Designing a nanobody against glutamate-rich protein GrpB

The target is glutamate-rich protein GrpB from Bacillaceae, possibly just one domain of it. The binding site is mostly helical, mixing aromatic and aliphatic side chains with charged ones.

Target sequence: MHIYIYNSDEWRNNILFRDFLISHEWARKEYRELKERLAITYAFDRVSYTKAKAPFIRKILELARIQ

Starting nanobody: QVQLQESGGGLVQAGGSLRLSCAASGSISNFNALGWYRQAPGKQRELVAHSGKGGSTGYADSVKGRFTISRDNAKNTVYLQMNSLKPEDTAVYYCNAVKFTPVTGAVEYWGQGTQVTVSS

Predicted starting complex, target first:
């Protein structure tokens, strides 16, 4: 287990994100396409790659907090 | 650059109904998610309902069973049917549309809002 289990907000957010993607094919498809395009754009820049995913992740979490 | 314009707000007695509309200047089928937010005075803006590509929907617990989000792709319009209104539903309601991009992750478009006031 990662240290994020101690921080329940991050653990909850990881579960919310995963579960939303499991339930929503459109979100899974969009996340995969985003990662594929970002892997090309930032092939040698992991920091920029990770930062560029954040707006998608934040929006998905906002949607996932209501059902 | 898409413009969103809400309409249909107003004053209504508790127990009443309103239907909010959000007209888009472009095709709403191109957005990954459409949503309605609301903000009451002194409170943070909150997501009330969303509709995703493929027809999925989600609702805040406080409105579940009373509010329904829908869309008409031919008219490029998103709706919020609001039934059994309560004074606690009083807020400015905002339409939101999201398009995901590889450069910024997400681009959001917002309407200017429409006031809903529910009297007891």
């Amino acid at each position: 287990m990662h240290i994020y289990i101690y921080n329940s907000d991050e653990w909850r957010n990881n579960i919310l994100f995963r579960d939303f993607l499991i339930s929503h094919e459109w979100a899974r498809k969009e996340y995969r396409e985003l990662k594929e395009r970002l892997a090309i754009t930032y092939a040698f820049d992991r920091v920029s790659y990770t930062k560029a995913k954040a707006p998608f992740i934040r929006k998905i979490l906002e949607l996932a907090r209501i059902q | 650059q898409v413009q969103l314009q809400e309409s249909g707000g107003g004053l209504v007695q508790a127990g009443g109904s309103l239907r909010l509309s959000c007209a888009a200047s472009g095709s709403i089928s191109n957005f990954n998610a459409l949503g309605w937010y609301r903000q009451a005075p002194g409170k943070q803006r909150e997501l009330v309902a969303h509709s995703g590509k493929g027809g999925s929907t989600g609702y805040a617990d406080s409105v579940k069973g009373r509010f329904t989000i829908s869309r008409d792709n031919a008219k490029n319009t998103v709706y919020l049917q609001m039934n059994s209104l309560k004074p606690e539903d009083t807020a400015v309601y905002y339409c939101n549309a999201v398009k995901f991009t590889p450069v910024t992750g997400a681009v959001e478009y917002w309407g200017q809002g429409t006031q809903v006031t529910v009297s007891s």

Numbering is sequential along each chain, rather than by an antibody scheme. All structures here are modeled, so every effect on binding is a prediction, not a measurement.

At the start, the binder's Phe100, in the CDR3 loop, lies against the target's Trp26, Glu30, Phe56, Lys59 and Ile60. The binder's framework Leu47 and CDR2 His50 cover target Leu63 and Ile66, while its Tyr37 and Glu108 make polar contacts with target Lys59.

The first design carries Ser56Asn/Thr101Ser/Ala106Ile, and predicted affinity rises. In CDR2, Asn56 rests against target His24, which serine only grazed. In CDR3, Ser101 remains peripheral, and Ile106 trades alanine's contact with target Pro55 for one with Lys59, while the binder's Asn96 loses its hydrogen bond to that lysine. The larger side chains may fill space better, though their contributions cannot be separated. This becomes the running best.

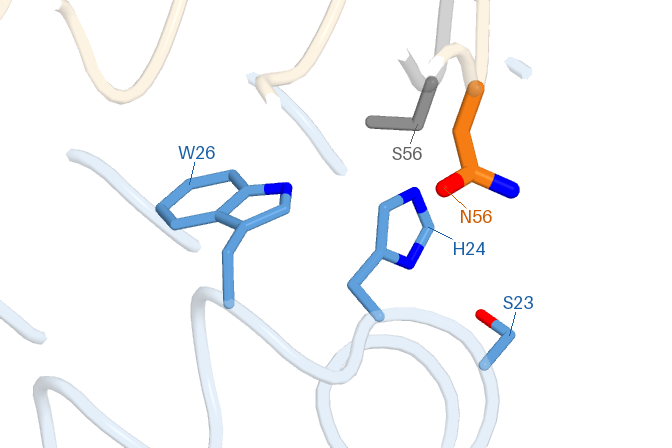
Ser56Asn near target Ser23, His24 and Trp26, with the old side chain gray, the new one orange and target residues blue. Dashes in these pictures mark polar contacts in a single prediction; the text counts only contacts that most of the models share.

With Gly52Leu/Pro102Arg/Val103Phe, predicted affinity rises. Glycine in CDR2 hardly reached the target, whereas Leu52 nestles against its Phe20, His24 and Leu63, plausibly burying nonpolar surface. In CDR3, Arg102 keeps proline's backbone hydrogen bond to target Arg37 but now leans on Glu33, and Phe103 skims Arg37. The binder's Asn32 lets go of target Glu30, while its Asn56 gains a hydrogen bond to His24. All three mutations carry forward.

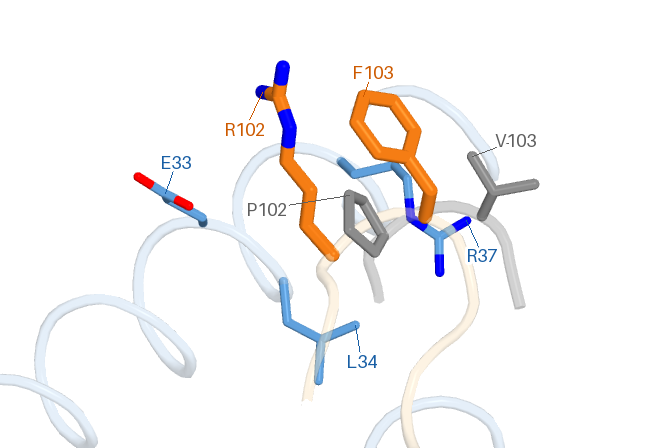
Pro102Arg/Val103Phe beside target Glu33, Leu34 and Arg37.

Arg102Ala leaves predicted affinity about the same. Alanine still touches target Glu33, though the hydrogen bond to Arg37 disappears. Neither that bond nor the long charged side chain seems essential here. The running best keeps arginine.

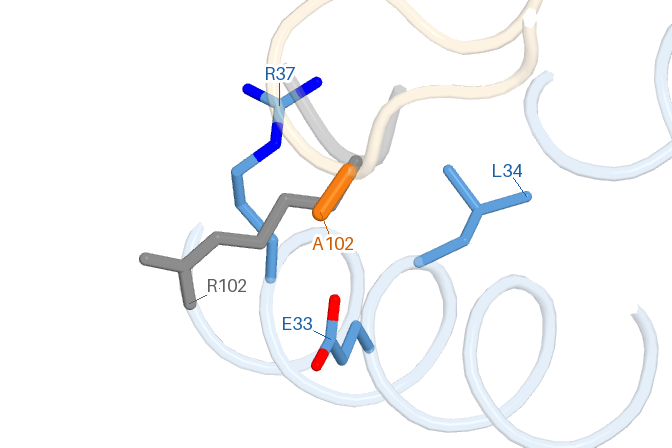
Arg102Ala with target Glu33, Leu34 and Arg37.

Ala33Tyr/Arg102Leu makes predicted affinity fall sharply, and no reliable pose emerges. Ala33, in CDR1, sat against target Leu63, where a tyrosine ring may not fit. Since position 102 has just tolerated alanine, crowding at 33 is a reasonable suspicion, but leucine is not cleared.

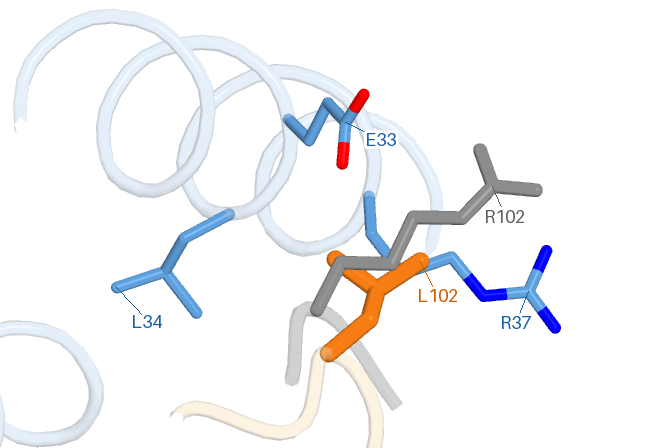
Arg102Leu near target Glu33, Leu34 and Arg37.

For Asn56Gln/Phe100Tyr/Arg102His, predicted affinity falls. Gln56 still hydrogen-bonds to target His24, and Tyr100 and His102 keep their predecessors' contacts, but the binder's His50 loses its hydrogen bond to the backbone of target Leu63. Tyrosine's hydroxyl may sit poorly in largely nonpolar surroundings, although the contacts identify no single cause.

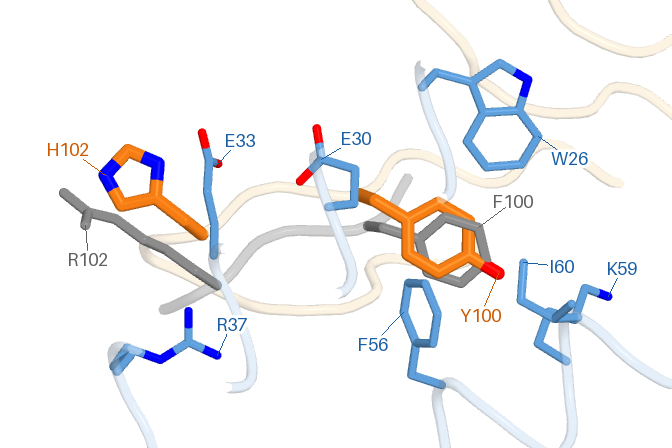
Phe100Tyr/Arg102His among target Trp26, Glu30, Glu33, Arg37, Phe56, Lys59 and Ile60.

Tyr59Arg/Asn96Leu/Arg102Leu brings a large fall in predicted affinity. The binder's Tyr59, in CDR2, made a backbone-to-backbone hydrogen bond with target Gln67; arginine merely brushes that region. Leu96, like the asparagine it replaces, scarcely reaches target Lys59, and Leu102 still contacts Glu33 and Arg37. The binder's Phe100 also parts from target Ile60, so the loss may reflect a subtly shifted fit.

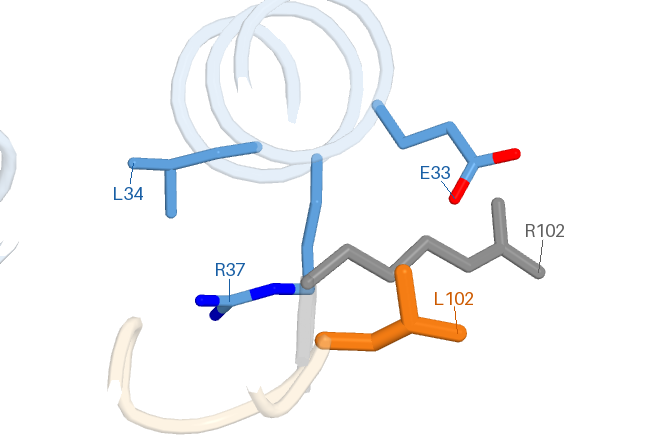
Arg102Leu alongside target Glu33, Leu34 and Arg37.

After Asn56Ser, predicted affinity is essentially unchanged. Restoring the original serine preserves the hydrogen bond to target His24, suggesting that either small polar residue now serves. Asparagine stays in the running best.

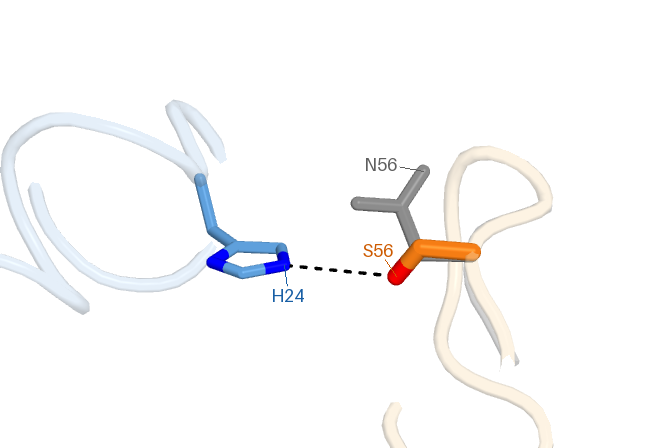
Asn56Ser next to target His24.

Leu52Val/Thr57Ile/Phe100Val sends predicted affinity steeply down, leaving no trustworthy pose. Thr57 in CDR2 was marginal to the interface, but Leu52 and Phe100 covered much of the target's nonpolar surface, including Phe20, Trp26 and Phe56. Valine is hydrophobic too, yet probably too short to replace one or both.

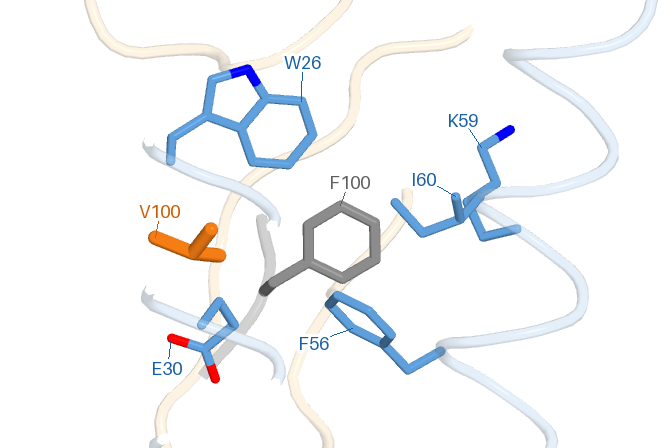
Phe100Val amid target Trp26, Glu30, Phe56, Lys59 and Ile60.

With Tyr59Phe, predicted affinity holds steady. The backbone hydrogen bond to target Gln67 survives, so the tyrosine hydroxyl appears dispensable. The running best retains tyrosine.

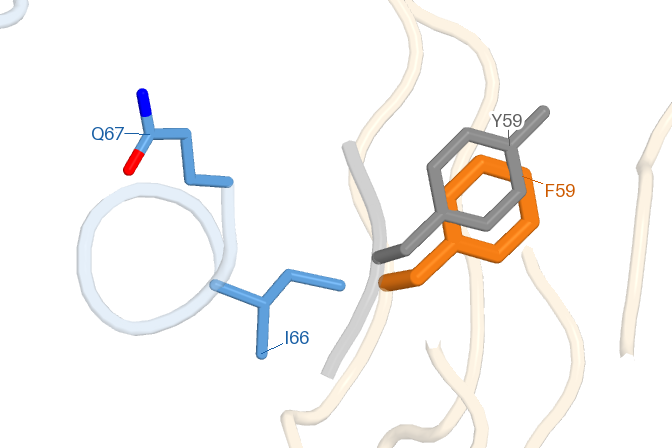
Tyr59Phe beside target Ile66 and Gln67.

Under Lys53Leu/Phe100Glu, predicted affinity falls heavily, and the complex cannot be modeled with confidence. Lys53 in CDR2 lay on target Trp26 and made a backbone hydrogen bond to it. Glutamate at 100 would put a negative charge among nonpolar groups and near target Glu30, a likely penalty, though the two mutations are not tested separately.

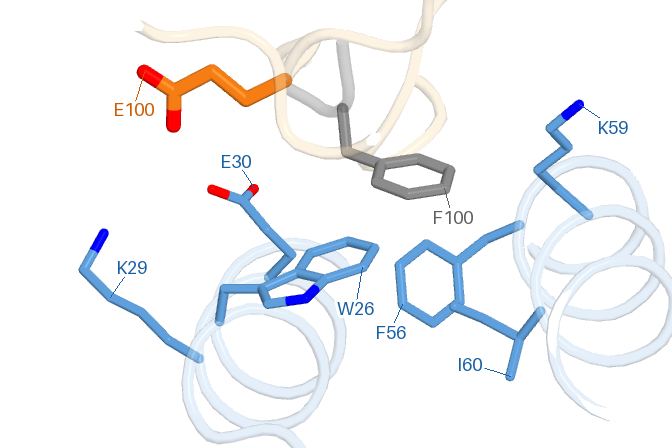
Phe100Glu with target Trp26, Lys29, Glu30, Phe56, Lys59 and Ile60.

Gly105Ala raises predicted affinity. Glycine in CDR3 only grazed target Arg37, whereas the added methyl group meets Leu34. The binder's Phe103 settles onto target Arg37 and its Ile106 onto Pro55, although Arg102 loses its backbone hydrogen bond. This lone mutation earns the credit, probably by filling a small nonpolar gap and perhaps by stiffening the loop. It joins the running best.

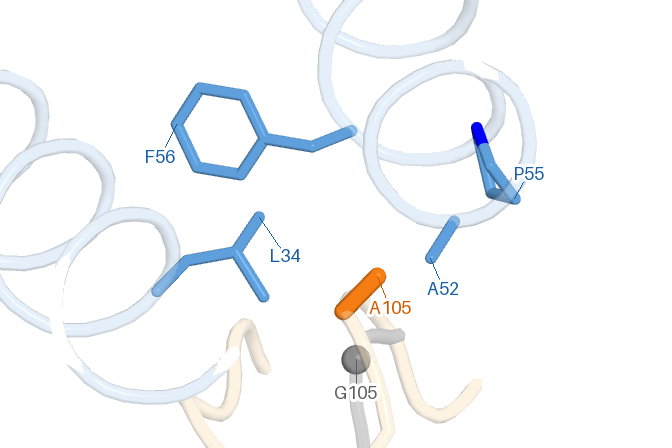
Gly105Ala near target Leu34, Ala52, Pro55 and Phe56.

With Ile106Val/Val107Thr, predicted affinity rises. Isoleucine was resting on target Pro55; the shorter valine reaches Phe56 and Lys59 as well. The binder's Phe100 extends to target Leu63, and its Glu108 lies against Lys59 again. Position 107 makes no lasting contact either way, so a snugger fit at 106 is the natural reading, though threonine could act indirectly. Both mutations are kept.

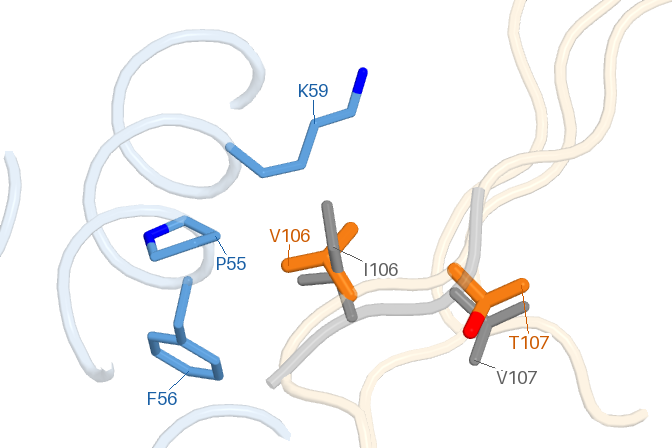
Ile106Val/Val107Thr by target Pro55, Phe56 and Lys59.

His50Lys/Leu52Met/Glu108Lys causes predicted affinity to fall drastically, with no dependable pose. His50 and Leu52 both packed around target Leu63, and Glu108 in CDR3 formed a salt bridge with target Lys59. Reversing that charge should create repulsion, while lysine at 50 would bring a charge onto nonpolar surface. Methionine's share is unknown.

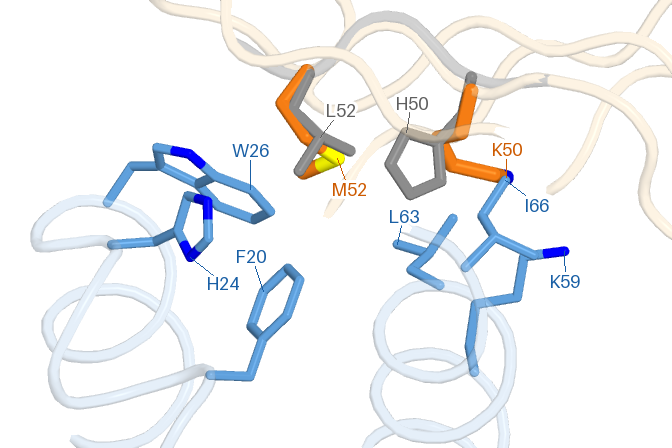
Leu52Met/His50Lys, with the variant laid onto the earlier design's pose, near target Phe20, His24, Trp26, Lys59, Leu63 and Ile66.

Arg102Phe/Glu108His produces a steep fall in predicted affinity, and the binder docks differently. In the running best, Arg102 has by now formed a salt bridge with target Glu33, alongside that of Glu108 with Lys59. Both vanish: Phe102 lands on target Arg28, and His108 on Ala39 and Ala43. The charge pairs may help set the binder's orientation.

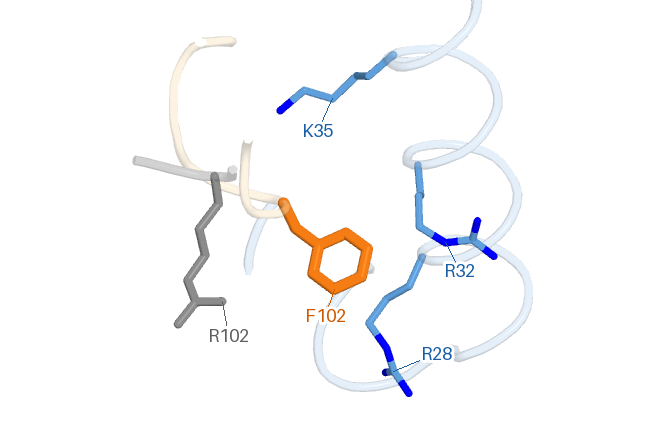
Arg102Phe, with the old binder laid onto the new pose, near target Arg28, Arg32 and Lys35.

For Lys53Ile/Phe103Val/Ala105Gly, predicted affinity falls. Ile53 keeps lysine's contacts with target Trp26, but Val103 and Gly105 largely withdraw from Arg37 and Leu34, and the binder's Arg102 loses its salt bridge. The result fits the earlier benefit of alanine at 105, although that reversal may not explain everything.

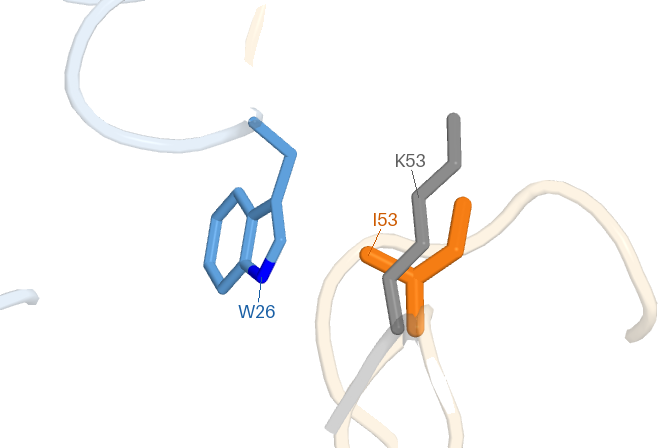
Lys53Ile against target Trp26.

With Gly58Glu/Tyr59Lys, predicted affinity falls a long way, and no convincing pose is found. These CDR2 positions lay beside target Ile66 and Gln67. Glutamate may crowd a spot that suits glycine, or losing the ring at 59 may unsettle the backbone pairing, as it may have with arginine.

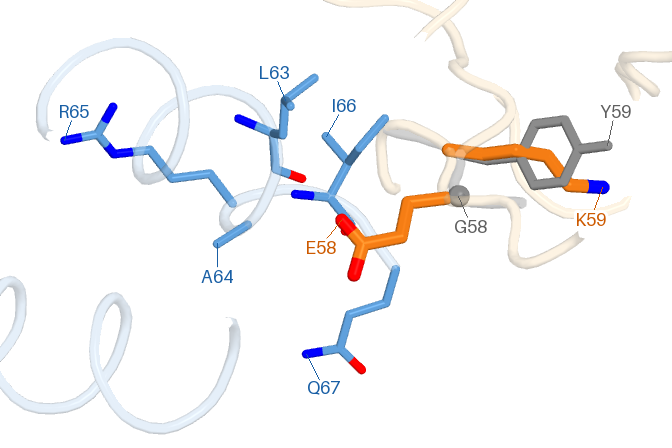
Gly58Glu/Tyr59Lys, with the variant laid onto the earlier design's pose, beside target residues Leu63 through Gln67.

Ala33Pro/Phe103Leu/Ala105Ser leads to a large fall in predicted affinity. Pro33 and Ser105 still touch target Leu63 and Leu34, and Leu103 exchanges packing on Arg37 for a backbone hydrogen bond. Elsewhere, the binder's His50 and Lys53 lose their hydrogen bonds and Leu52 leaves target His24. Proline might distort the neighboring CDR2, and serine is a more polar partner for leucine, but neither effect is isolated.

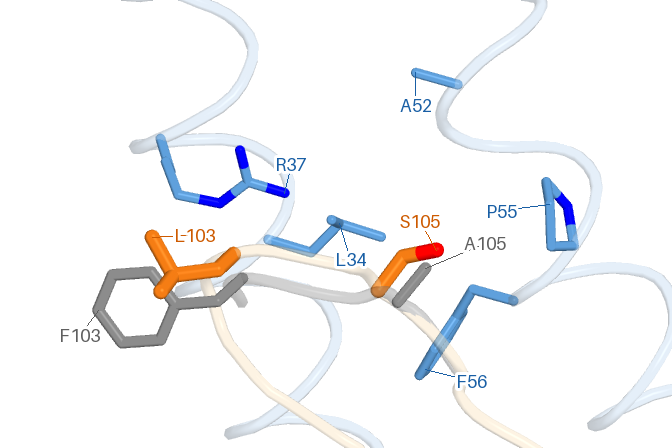
Ala105Ser/Phe103Leu near target Leu34, Arg37, Ala52, Pro55 and Phe56.

The best design overall is the one formed by adding Ile106Val/Val107Thr. Relative to the start, it carries Gly52Leu/Ser56Asn/Thr101Ser/Pro102Arg/Val103Phe/Gly105Ala/Ala106Val/Val107Thr, with far higher predicted affinity and a confidently modeled interface.

Its sequence: QVQLQESGGGLVQAGGSLRLSCAASGSISNFNALGWYRQAPGKQRELVAHSLKGGNTGYADSVKGRFTISRDNAKNTVYLQMNSLKPEDTAVYYCNAVKFSRFTAVTEYWGQGTQVTVSS

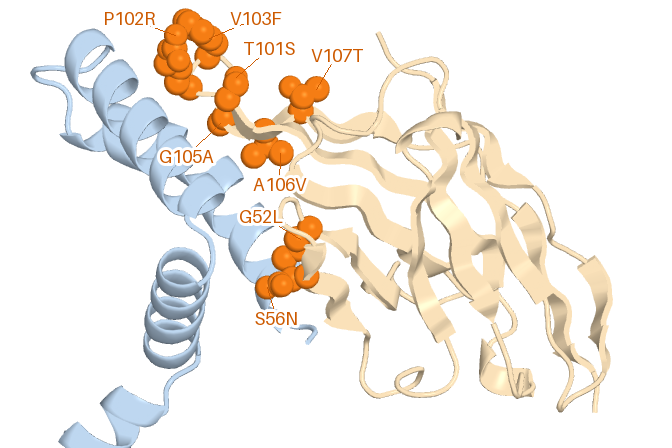
The whole final complex, with the target pale blue, the binder pale orange and side chains that differ from the start as orange spheres.

Against this target, the predictions favor well-fitted nonpolar side chains at the center: binder Phe100 against target Trp26, Phe56 and Ile60, and binder Leu52 against Phe20, His24 and Leu63, with Leu47 and His50 covering Leu63 and Ile66. Small residues suit the flanking binder positions, with alanine at 33, valine at 106 and, on the most direct evidence, alanine at 105 facing target Leu34.

Around that center, the models favor binder Glu108 paired with target Lys59, Phe103 over target Arg37, a small polar residue at 56 for target His24, and an aromatic residue at 59, whose backbone pairs with target Gln67. Arginine at 102 complements target Glu33, though alanine did about as well in an earlier background. The changes to avoid, all inferred from combined mutations, are shrinking 52 or 100, making 100 more polar, putting bulk or proline at 33, placing charge at 50, 58 or 59, and removing the acid at 108.